# An antibody Fv against a DUF982 protein, side chain by side chain

The target is a DUF982 domain-containing protein from Alphaproteobacteria, and the sequence used may represent just one domain.

Target sequence: MQKNHFEVPVTVKTGNEGDSKVLSSPREASDYLLNGWQGKRSAKHRAALQACHDAVSSGKPAMTARRAFVAAAREADLLVSDKVPG

Starting Fv: VH: QVQLVQSGAEVKKPGASVKVSCKASGYTFTDYAMHWVRQAPGQGLEWVGWIYINLGKTFYAQKFRGRVTMTRDTSISTAYMELSRLRSDDTAVYYCARGLTPGRVYDTAMDPWGRGTLVTVSS VL: QAVLTQPPSVSGAPGQRVTISCTGSSSLIGAGNGVHWYQQLPGTAPKLLIYENNKRASGVPDRFSGSKSGTSASLAITGLQAEDEADYYCQSIDDDTADLVFGGGTQLTVL

Predicted starting complex, target first:
Amino acid sequence: MQKNHFEVPVTVKTGNEGDSKVLSSPREASDYLLNGWQGKRSAKHRAALQACHDAVSSGKPAMTARRAFVAAAREADLLVSDKVPG
Amino acid sequence: QVQLVQSGAEVKKPGASVKVSCKASGYTFTDYAMHWVRQAPGQGLEWVGWIYINLGKTFYAQKFRGRVTMTRDTSISTAYMELSRLRSDDTAVYYCARGLTPGRVYDTAMDPWGRGTLVTVSS
Amino acid sequence: QAVLTQPPSVSGAPGQRVTISCTGSSSLIGAGNGVHWYQQLPGTAPKLLIYENNKRASGVPDRFSGSKSGTSASLAITGLQAEDEADYYCQSIDDDTADLVFGGGTQLTVL
């Protein structure tokens, strides 16, 4: 499976206060949802994981995965930025 | 039709490990999650964990983390659960159960179920 | 640790209606997570009856139905028959741990 990339990266919180990480693809977002997620594994979290998987394995749009991921990260208060800086 | 055929009963001593197999047929093995659920004699159902077969991605119930490993061999459509450092309270029937929906990575409903594998842990 | 609570037993006469409750905390049913129901006949593996609160699995008669409200879910069986005598389990996911959680089970006796 070829990776898709996000046209605009997503910046999320990490374990330490003030620390952040930039995610540029559904694969990176999936890894964060599985391994770096500090919030609840809510319905939005599970939907984001599914959308990221669909982008990686089935070629579904990276934009759909990005939207689902941002919704989950916002709900969990893990979203730092979903926009181009400036 | 869809079948999950599990390995035979096991008798183990405390401290040993057990590996239970679940051979799938009648569907596309790699499209579904596989769960493992146990039931101690006279007791209720207890979820052990799942593996999404396509990716080999696992999630284990908190109670079993550090003692359980779930794997699969896609060439023979078989899932495995290995439980280590066995104790007498691990005596149970261990079921494999397929996730309900193809392509769903984390599928919380389970259908169909295998017939179960009795694991007895005694000194 | 989050728990799904079911009555340990219920009973009914043939032809009657029974309900089995399943109550969970805010991280379980109260979080809006779907509830699934399983029937286990004596000496057999569980069988899916109801998934996502109210959807019947293939081959399940319409006298089995499910519902959910707030922190509680319910399985209703109408037209009770002798073959309905079994253990019934509810199940959901805990948003806090991502563990799947089964209720303690309800033994249905048909009198």
């Amino acid at each position: 499976m070829q990776k898709n990339h996000f046209e605009v990266p997503v910046t999320v919180k990490t374990g330490n206060e003030g620390d952040s990480k930039v995610l540029s693809s559904p694969r990176e977002a999936s890894d964060y949802l599985l391994n770096g997620w500090q919030g609840k594994r809510s319905a939005k979290h599970r939907a984001a994981l599914q959308a990221c998987h669909d982008a990686v394995s089935s070629g579904k749009p990276a934009m759909t995965a990005r939207r689902a991921f941002v919704a989950a990260a916002r709900e969990a208060d893990l979203l730092v930025s979903d926009k181009v800086p400036g | 039709q869809v079948q999950l055929v599990q390995s035979g009963a096991e008798v183990k001593k405390p401290g040993a490990s057990v590996k239970v197999s679940c051979k799938a047929s009648g569907y596309t093995f790699t499209d579904y999650a596989m769960h493992w659920v146990r039931q101690a004699p006279g007791q209720g159902l207890e979820w052990v964990g799942w593996i999404y077969i396509n990716l080999g991605k696992t999630f284990y119930a908190q109670k079993f983390r550090g003692r359980v490993t779930m794997t699969r061999d896609t060439s023979i459509s078989t899932a495995y659960m290995e439980l280590s450092r066995l104790r007498s309270d691990d005596t149970a029937v261990y079921y494999c159960a397929r996730g309900l929906t193809p392509g769903r990575v984390y599928d919380t409903a389970m259908d169909p179920w295998g017939r179960g594998t009795l694991v007895t842990v005694s000194s | 640790q989050a728990v799904l609570t079911q009555p340990p037993s219920v009973s009914g006469a043939p032809g009657q209606r029974v309900t089995i409750s399943c109550t969970g905390s805010s991280s379980l049913i109260g979080a809006g997570n779907g509830v699934h129901w399983y029937q286990q006949l004596p000496g057999t593996a569980p069988k899916l009856l109801i998934y996502e609160n109210n959807k019947r699995a293939s081959g399940v008669p319409d006298r089995f139905s499910g519902s959910k409200s707030g922190t509680s879910a319910s399985l209703a069986i109408t037209g009770l028959q002798a073959e309905d005598e079994a253990d019934y389990y509810c199940q959901s996911i805990d948003d806090d741990t991502a563990d799947l959680v089964f209720g303690g089970g309800t033994q249905l006796t048909v009198l």

The site is largely helical. Target L34, L49 and V56 offer nonpolar surface among the polar S30, Q50, H53 and S57, while loop residues K40 and R41 join helical R46 in a basic patch. Binder residues are marked HC (heavy chain) or LC (light chain), and unmarked residues belong to the target. Numbering is sequential along each chain, not by an antibody scheme.

At the start, CDR-H2 and CDR-H3 mainly face the helical surface, and CDR-L1 and CDR-L3 face the basic patch. All structures and binding effects here are computed, not measured. Each round is compared with the current lead, initially the starting Fv.

## Round 1: HC Y106W

The bottom line on HC Y106W is that predicted binding is unaffected. The CDR-H3 tyrosine only grazes R41, whereas tryptophan rests against R46. An indole is a natural partner for arginine, but this contact brings no clear advantage, and the current lead keeps tyrosine.

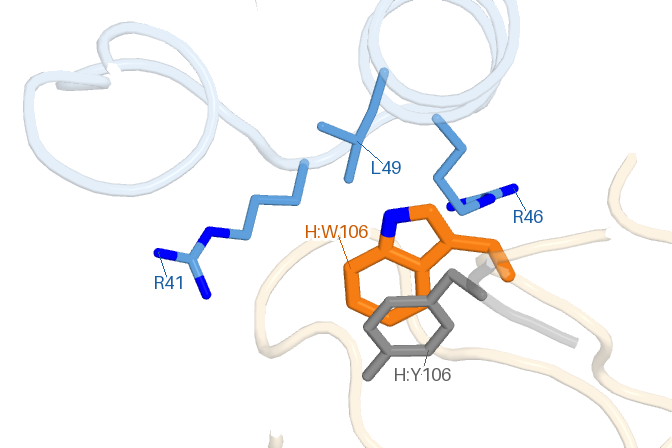
HC Y106W is shown with target R41, R46 and L49, the old side chain in gray, the new in orange and target residues in blue. Only one of the repeated predictions is pictured each time, with dashes for its possible hydrogen bonds; the discussion ignores those that don't recur across predictions.

## Round 2: LC D96Q

For variant LC D96Q, predicted affinity is similar to the current lead's. The CDR-L3 aspartate forms a salt bridge with K40, which neutral glutamine scarcely reaches. This ion pair seems to contribute little, as often happens when water competes for both charges. Aspartate stays.

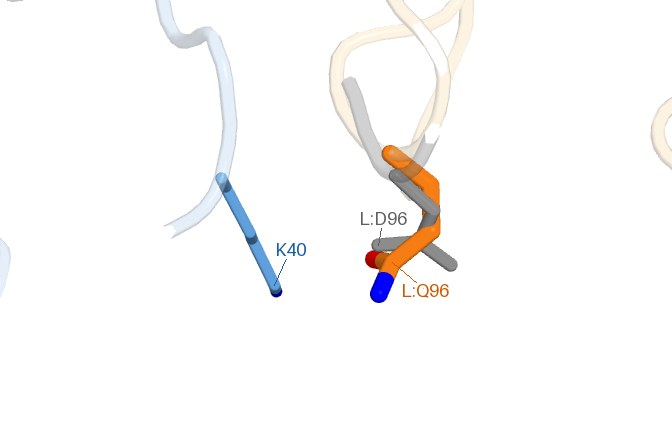
LC D96Q is shown beside target K40.

## Round 3: HC Y52F/V105P/Y106F

With HC Y52F/V105P/Y106F, affinity is expected to decrease sharply. In the current lead, HC Y52 lies against H53 and hydrogen-bonds to it, HC Y106 grazes R41, and HC V105 contacts L49 and H53 while its backbone hydrogen-bonds to Q50.

The variant cannot be placed reliably on the target, so its contacts are unknown. Each phenylalanine removes a hydroxyl, while proline removes a backbone NH and constrains CDR-H3. Proline is a plausible culprit, but its effect is not isolated. None of the replacements is kept.

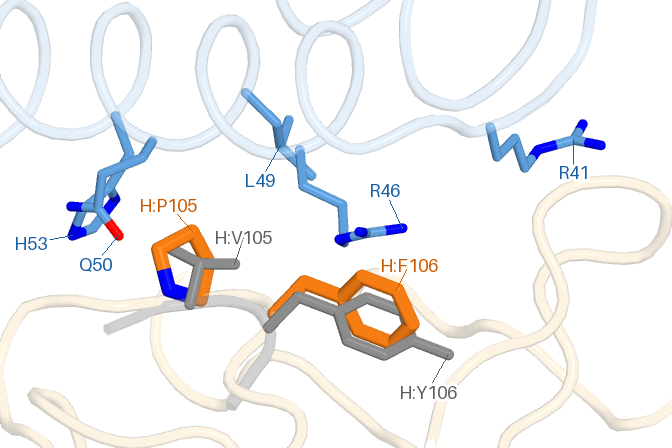
HC V105P/Y106F is shown with target R41, R46, L49, Q50 and H53.

## Round 4: HC Y52S

On balance, HC Y52S leaves predicted binding unaffected. Serine gives up both the ring contact and the hydrogen bond to H53, and finds no lasting partner. This CDR-H2 tyrosine therefore appears dispensable, which argues against its lost hydroxyl being the sole cause of the previous result. The current lead is unchanged.

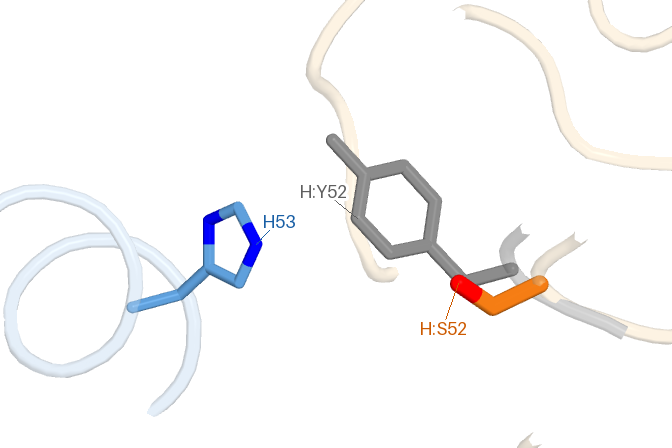
HC Y52S is shown beside target H53.

## Round 5: HC L55I/R104Q and LC I93L

The variant combining HC L55I/R104Q with LC I93L has lower predicted affinity than the current lead. Beforehand, HC L55 sits against H53, HC R104 brushes Q50, and LC I93 lies along R46. The new complex is too uncertain for contacts to explain the decline. Exchanging leucine and isoleucine preserves size but moves a branch point, which can disturb a close fit, and the glutamine removes a charge. Any of these could matter, and the set is dropped.

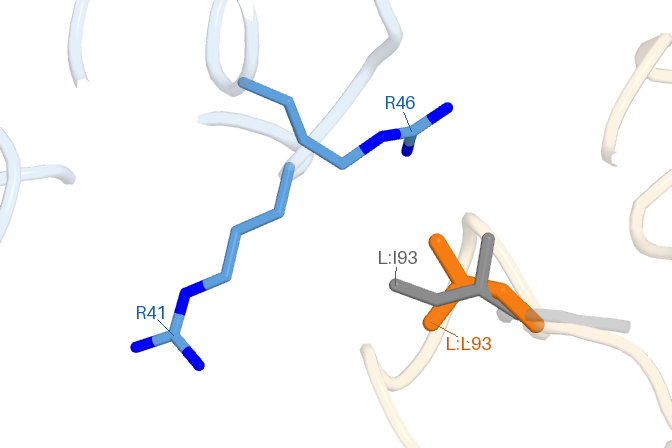
LC I93L is shown with target R41 and R46.

## Round 6: HC N54Y

With HC N54Y, affinity is expected to stay put. The CDR-H2 asparagine hardly reaches H53, whereas tyrosine settles against it, and HC Y106 gains contact with H45. The added contact evidently counts for little, and asparagine remains.

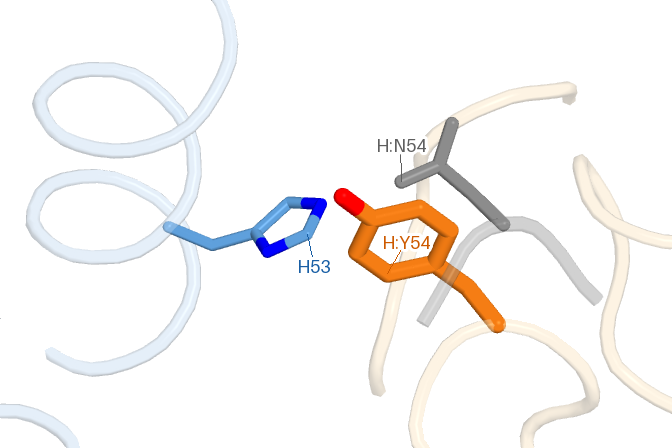
HC N54Y is shown beside target H53.

## Round 7: LC D95W

The verdict on LC D95W is much poorer predicted binding. This CDR-L3 aspartate forms a salt bridge with R46, rests against S42 and shares a main-chain hydrogen bond with R41. No dependable arrangement emerges for the tryptophan variant. Losing the charge and forcing a bulky ring against the target loop could each be responsible. Aspartate is retained.

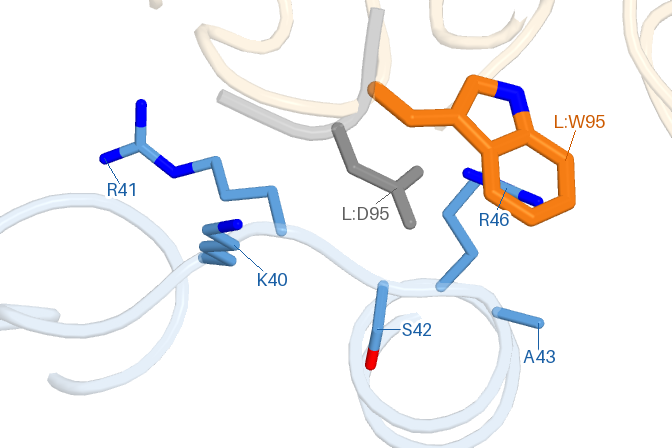
LC D95W is shown with target K40, R41, S42, A43 and R46.

## Round 8: HC N54E

Variant HC N54E is similar to the current lead in computed affinity. The longer glutamate turns a marginal contact with H53 into a hydrogen bond. The cost of stripping water from a carboxylate may offset that bond, and the replacement is not carried forward.

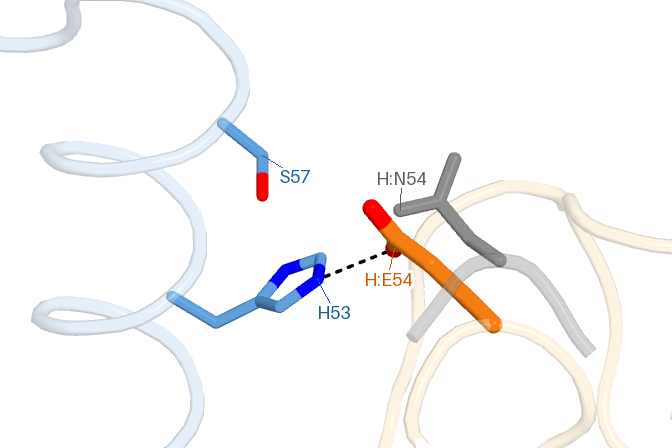
HC N54E is shown with target H53 and S57.

## Round 9: HC F59D

After HC F59D, affinity is predicted to hold steady. Phenylalanine lies against R41, and aspartate forms a salt bridge with it instead. However, HC R65 now sits close to the like-charged R41, and LC D95 loses its contact with S42. The gains and losses may cancel. Phenylalanine stays.

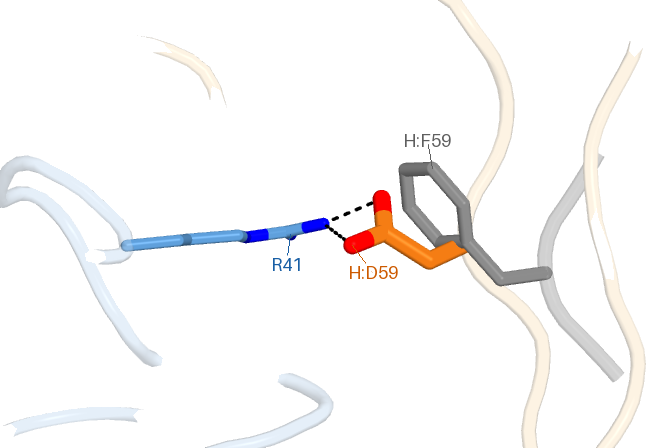
HC F59D is shown beside target R41.

## Round 10: HC K57Y

The bottom line on HC K57Y is improved predicted binding. The CDR-H2 lysine contacts only L34. Tyrosine keeps that contact, extends to L49 and hydrogen-bonds to S30, although LC D95 slips away from S42. A ring tipped with a hydroxyl seems better matched than a flexible cation to leucines bordered by serine. This variant becomes the current lead.

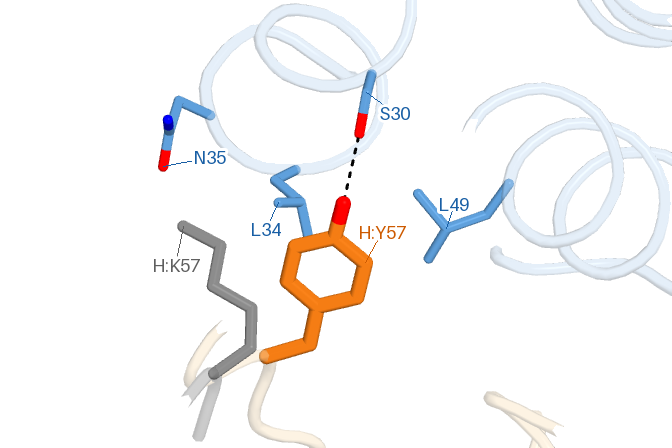
HC K57Y is shown with target S30, L34, N35 and L49.

## Round 11: HC R104T/Y106Q and LC D95S

For HC R104T/Y106Q with LC D95S, predicted affinity is far lower than the current lead's. HC position 104 skims Q50 both before and after. HC Y106, which now lies against R46 and L49, gives way to a glutamine that keeps only R46. LC S95 loses the salt bridge to R46 and merely brushes R41, S42 and A43.

Both a small and a large replacement of LC D95 have now accompanied steep declines, suggesting that its charge matters, though the HC changes may share the blame here. The set is discarded.

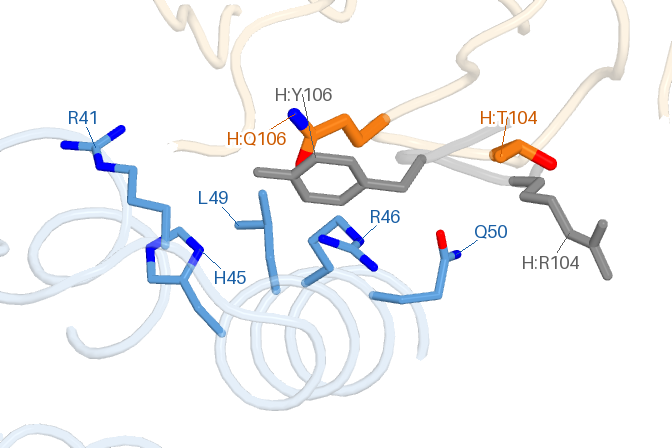
HC R104T/Y106Q is shown with target R41, H45, R46, L49 and Q50.

## Round 12: HC Y57W

With HC Y57W, affinity is expected to increase. Tryptophan gives up the hydrogen bond to S30 but spreads across S30, L34, L49 and H53. Elsewhere, LC D95 regains its main-chain bond with R41 and its contact with S42. Broad coverage of the helical surface appears to outweigh the hydroxyl in this setting, and HC W57 enters the current lead.

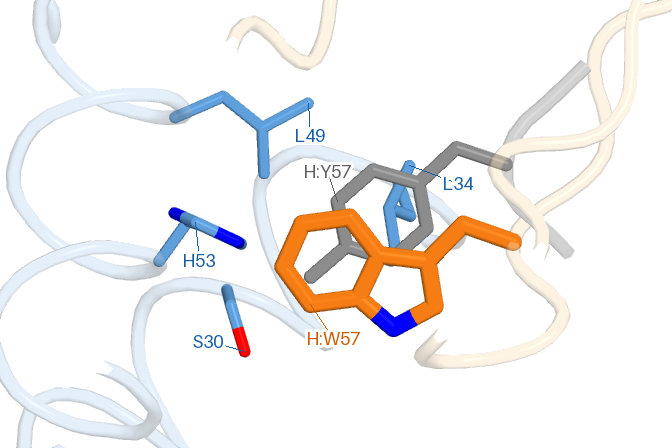
HC Y57W is shown with target S30, L34, L49 and H53.

## Round 13: HC L55Y/W57H/F59Y

The net result of HC L55Y/W57H/F59Y is much poorer predicted binding. HC Y55 keeps the leucine's contact with H53 and adds a hydrogen bond, and HC Y59 rests on R41, which phenylalanine only grazes in the current lead. HC H57, however, retains just L34 from the tryptophan's footprint. LC D95 also loses its main-chain bond with R41, and LC D96 its close fit against K40.

The smaller, more polar histidine may cover the leucines inadequately, but the effects cannot be separated. The current lead stands.

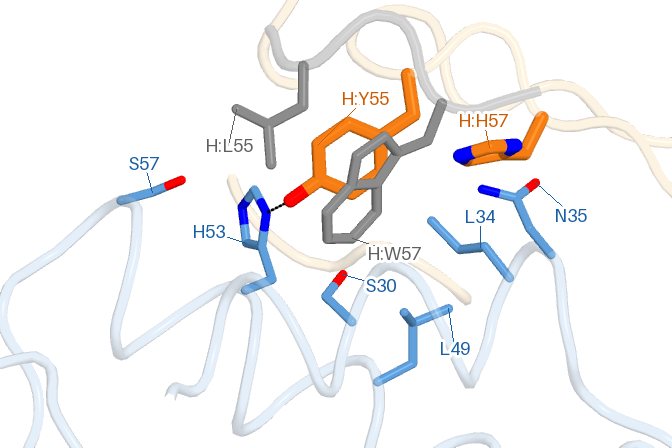
HC L55Y/W57H is shown with target S30, L34, N35, L49, H53 and S57.

## Round 14: HC N54D

For variant HC N54D, modelled affinity is similar to the current lead's. Asparagine now lightly touches S57, and aspartate makes a hydrogen bond to it. As with glutamate, a new polar bond from this position is not enough to matter, and the replacement is not kept.

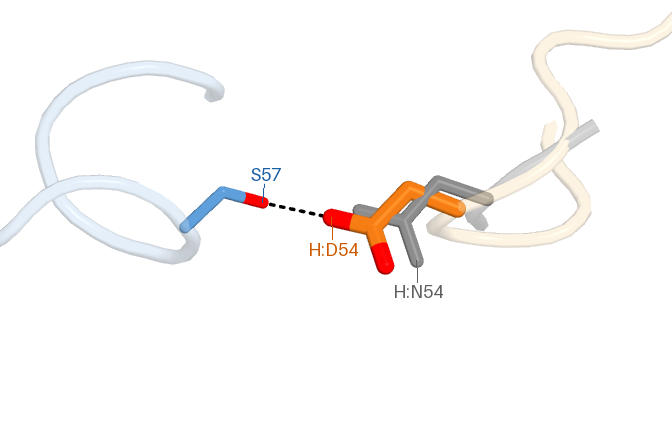
HC N54D is shown beside target S57.

## Round 15: LC A98G

After LC A98G, affinity is predicted to increase. The CDR-L3 alanine sits against R41, which glycine hardly touches. HC Y106 also loses its packing against L49, as does LC D96 against K40, so the contacts do not explain the gain. Glycine may let the loop adopt a less strained conformation, but that is conjecture. The variant becomes the current lead.

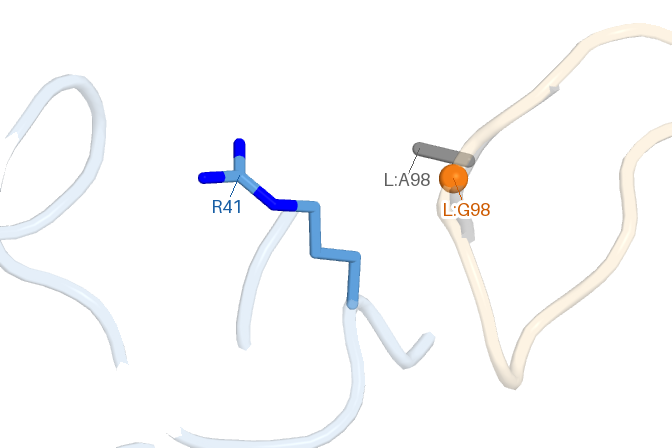
LC A98G is shown beside target R41.

## Round 16: HC N54D

The bottom line on HC N54D, now in the presence of LC G98, is unchanged predicted binding. Asparagine and aspartate both only skim S57. The hydrogen bond from round 14 does not recur, suggesting that it is marginal. The current lead is retained.

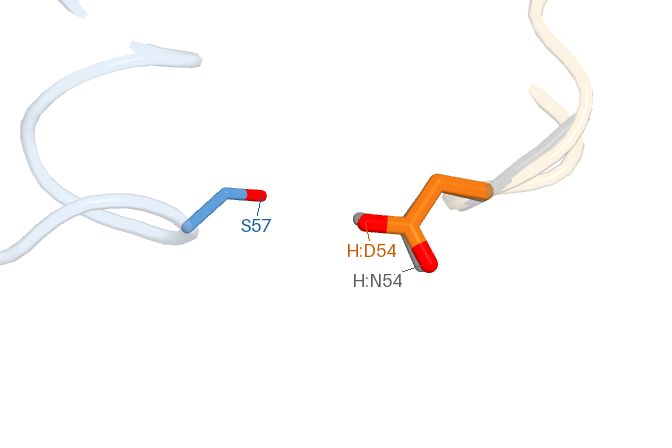
HC N54D is shown with target S57.

## Round 17: HC N54D/W57Y/Y106W

Variant HC N54D/W57Y/Y106W has higher predicted affinity than the current lead. Where asparagine grazed S57, HC D54 lies against H53 and hydrogen-bonds to both H53 and S57. HC Y57 keeps the tryptophan's partners and restores the bond to S30. HC W106 extends from R46 to R41, H45 and L49. In addition, HC L55 gains contact with S57 and HC V105 with Q50, while HC Y52 loses its hydrogen bond to H53.

Individually, HC N54D and HC Y106W were neutral, and tyrosine trailed tryptophan at HC position 57, although the latter two comparisons used earlier leads. The benefit therefore seems to depend on context, and no single replacement can be credited. All three are kept.

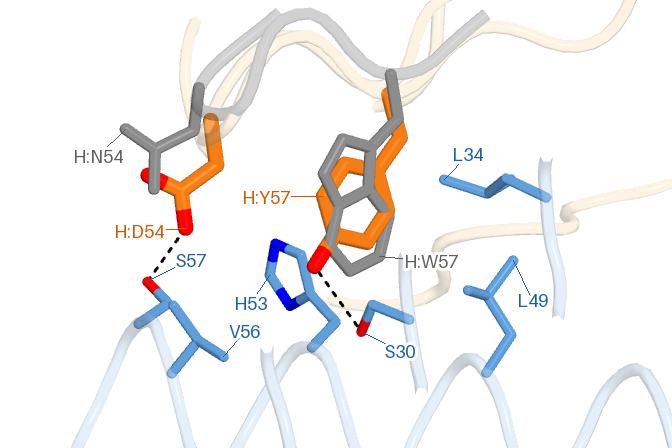
HC N54D/W57Y is shown with target S30, L34, L49, H53, V56 and S57.

## The resulting design and the target's preferences

The best design overall is the round 17 variant, carrying HC N54D/K57Y/Y106W and LC A98G relative to the start. Its predicted binding is far better than the starting Fv's, and its interface is modelled with confidence.

Final Fv: VH: QVQLVQSGAEVKKPGASVKVSCKASGYTFTDYAMHWVRQAPGQGLEWVGWIYIDLGYTFYAQKFRGRVTMTRDTSISTAYMELSRLRSDDTAVYYCARGLTPGRVWDTAMDPWGRGTLVTVSS VL: QAVLTQPPSVSGAPGQRVTISCTGSSSLIGAGNGVHWYQQLPGTAPKLLIYENNKRASGVPDRFSGSKSGTSASLAITGLQAEDEADYYCQSIDDDTGDLVFGGGTQLTVL

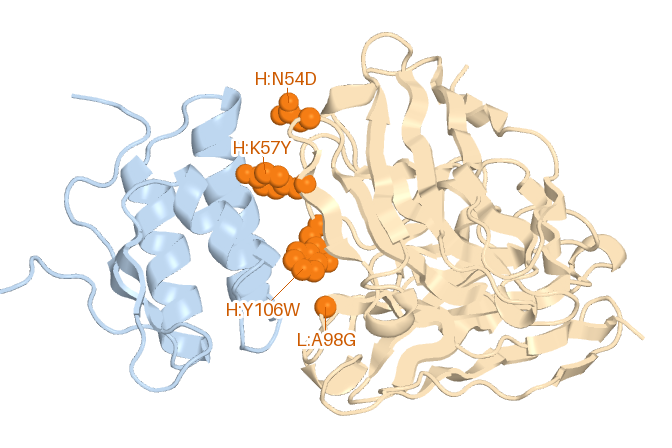
The final complex shows the target in pale blue and the binder in pale orange, with side chains that differ from the start as orange spheres.

At the basic patch, the predictions favor aspartate at LC position 95, pairing with R46 while its backbone bonds to R41. LC N33 and LC I93 also engage R46, though neither is tested alone. Glycine is preferred to alanine at LC position 98. Acidic residues are not uniformly valuable, since removing the LC D96 salt bridge or adding one at HC position 59 changes little.

On the helical surface, the predictions favor a large aromatic at HC position 57 that spans L34 and L49, either tyrosine or tryptophan depending on context. The best design also keeps nonpolar HC L55 and HC V105 against H53, with the backbones of HC G103 and HC V105 bonded to Q50. Tryptophan at HC position 106 and aspartate at HC position 54 are favored only as part of a combination.

The clearest change to avoid is a bulky, uncharged residue in place of LC D95. Serine there, proline at HC position 105 and histidine at HC position 57 also warrant caution, although each is seen only within a group of replacements that sharply lowers predicted affinity.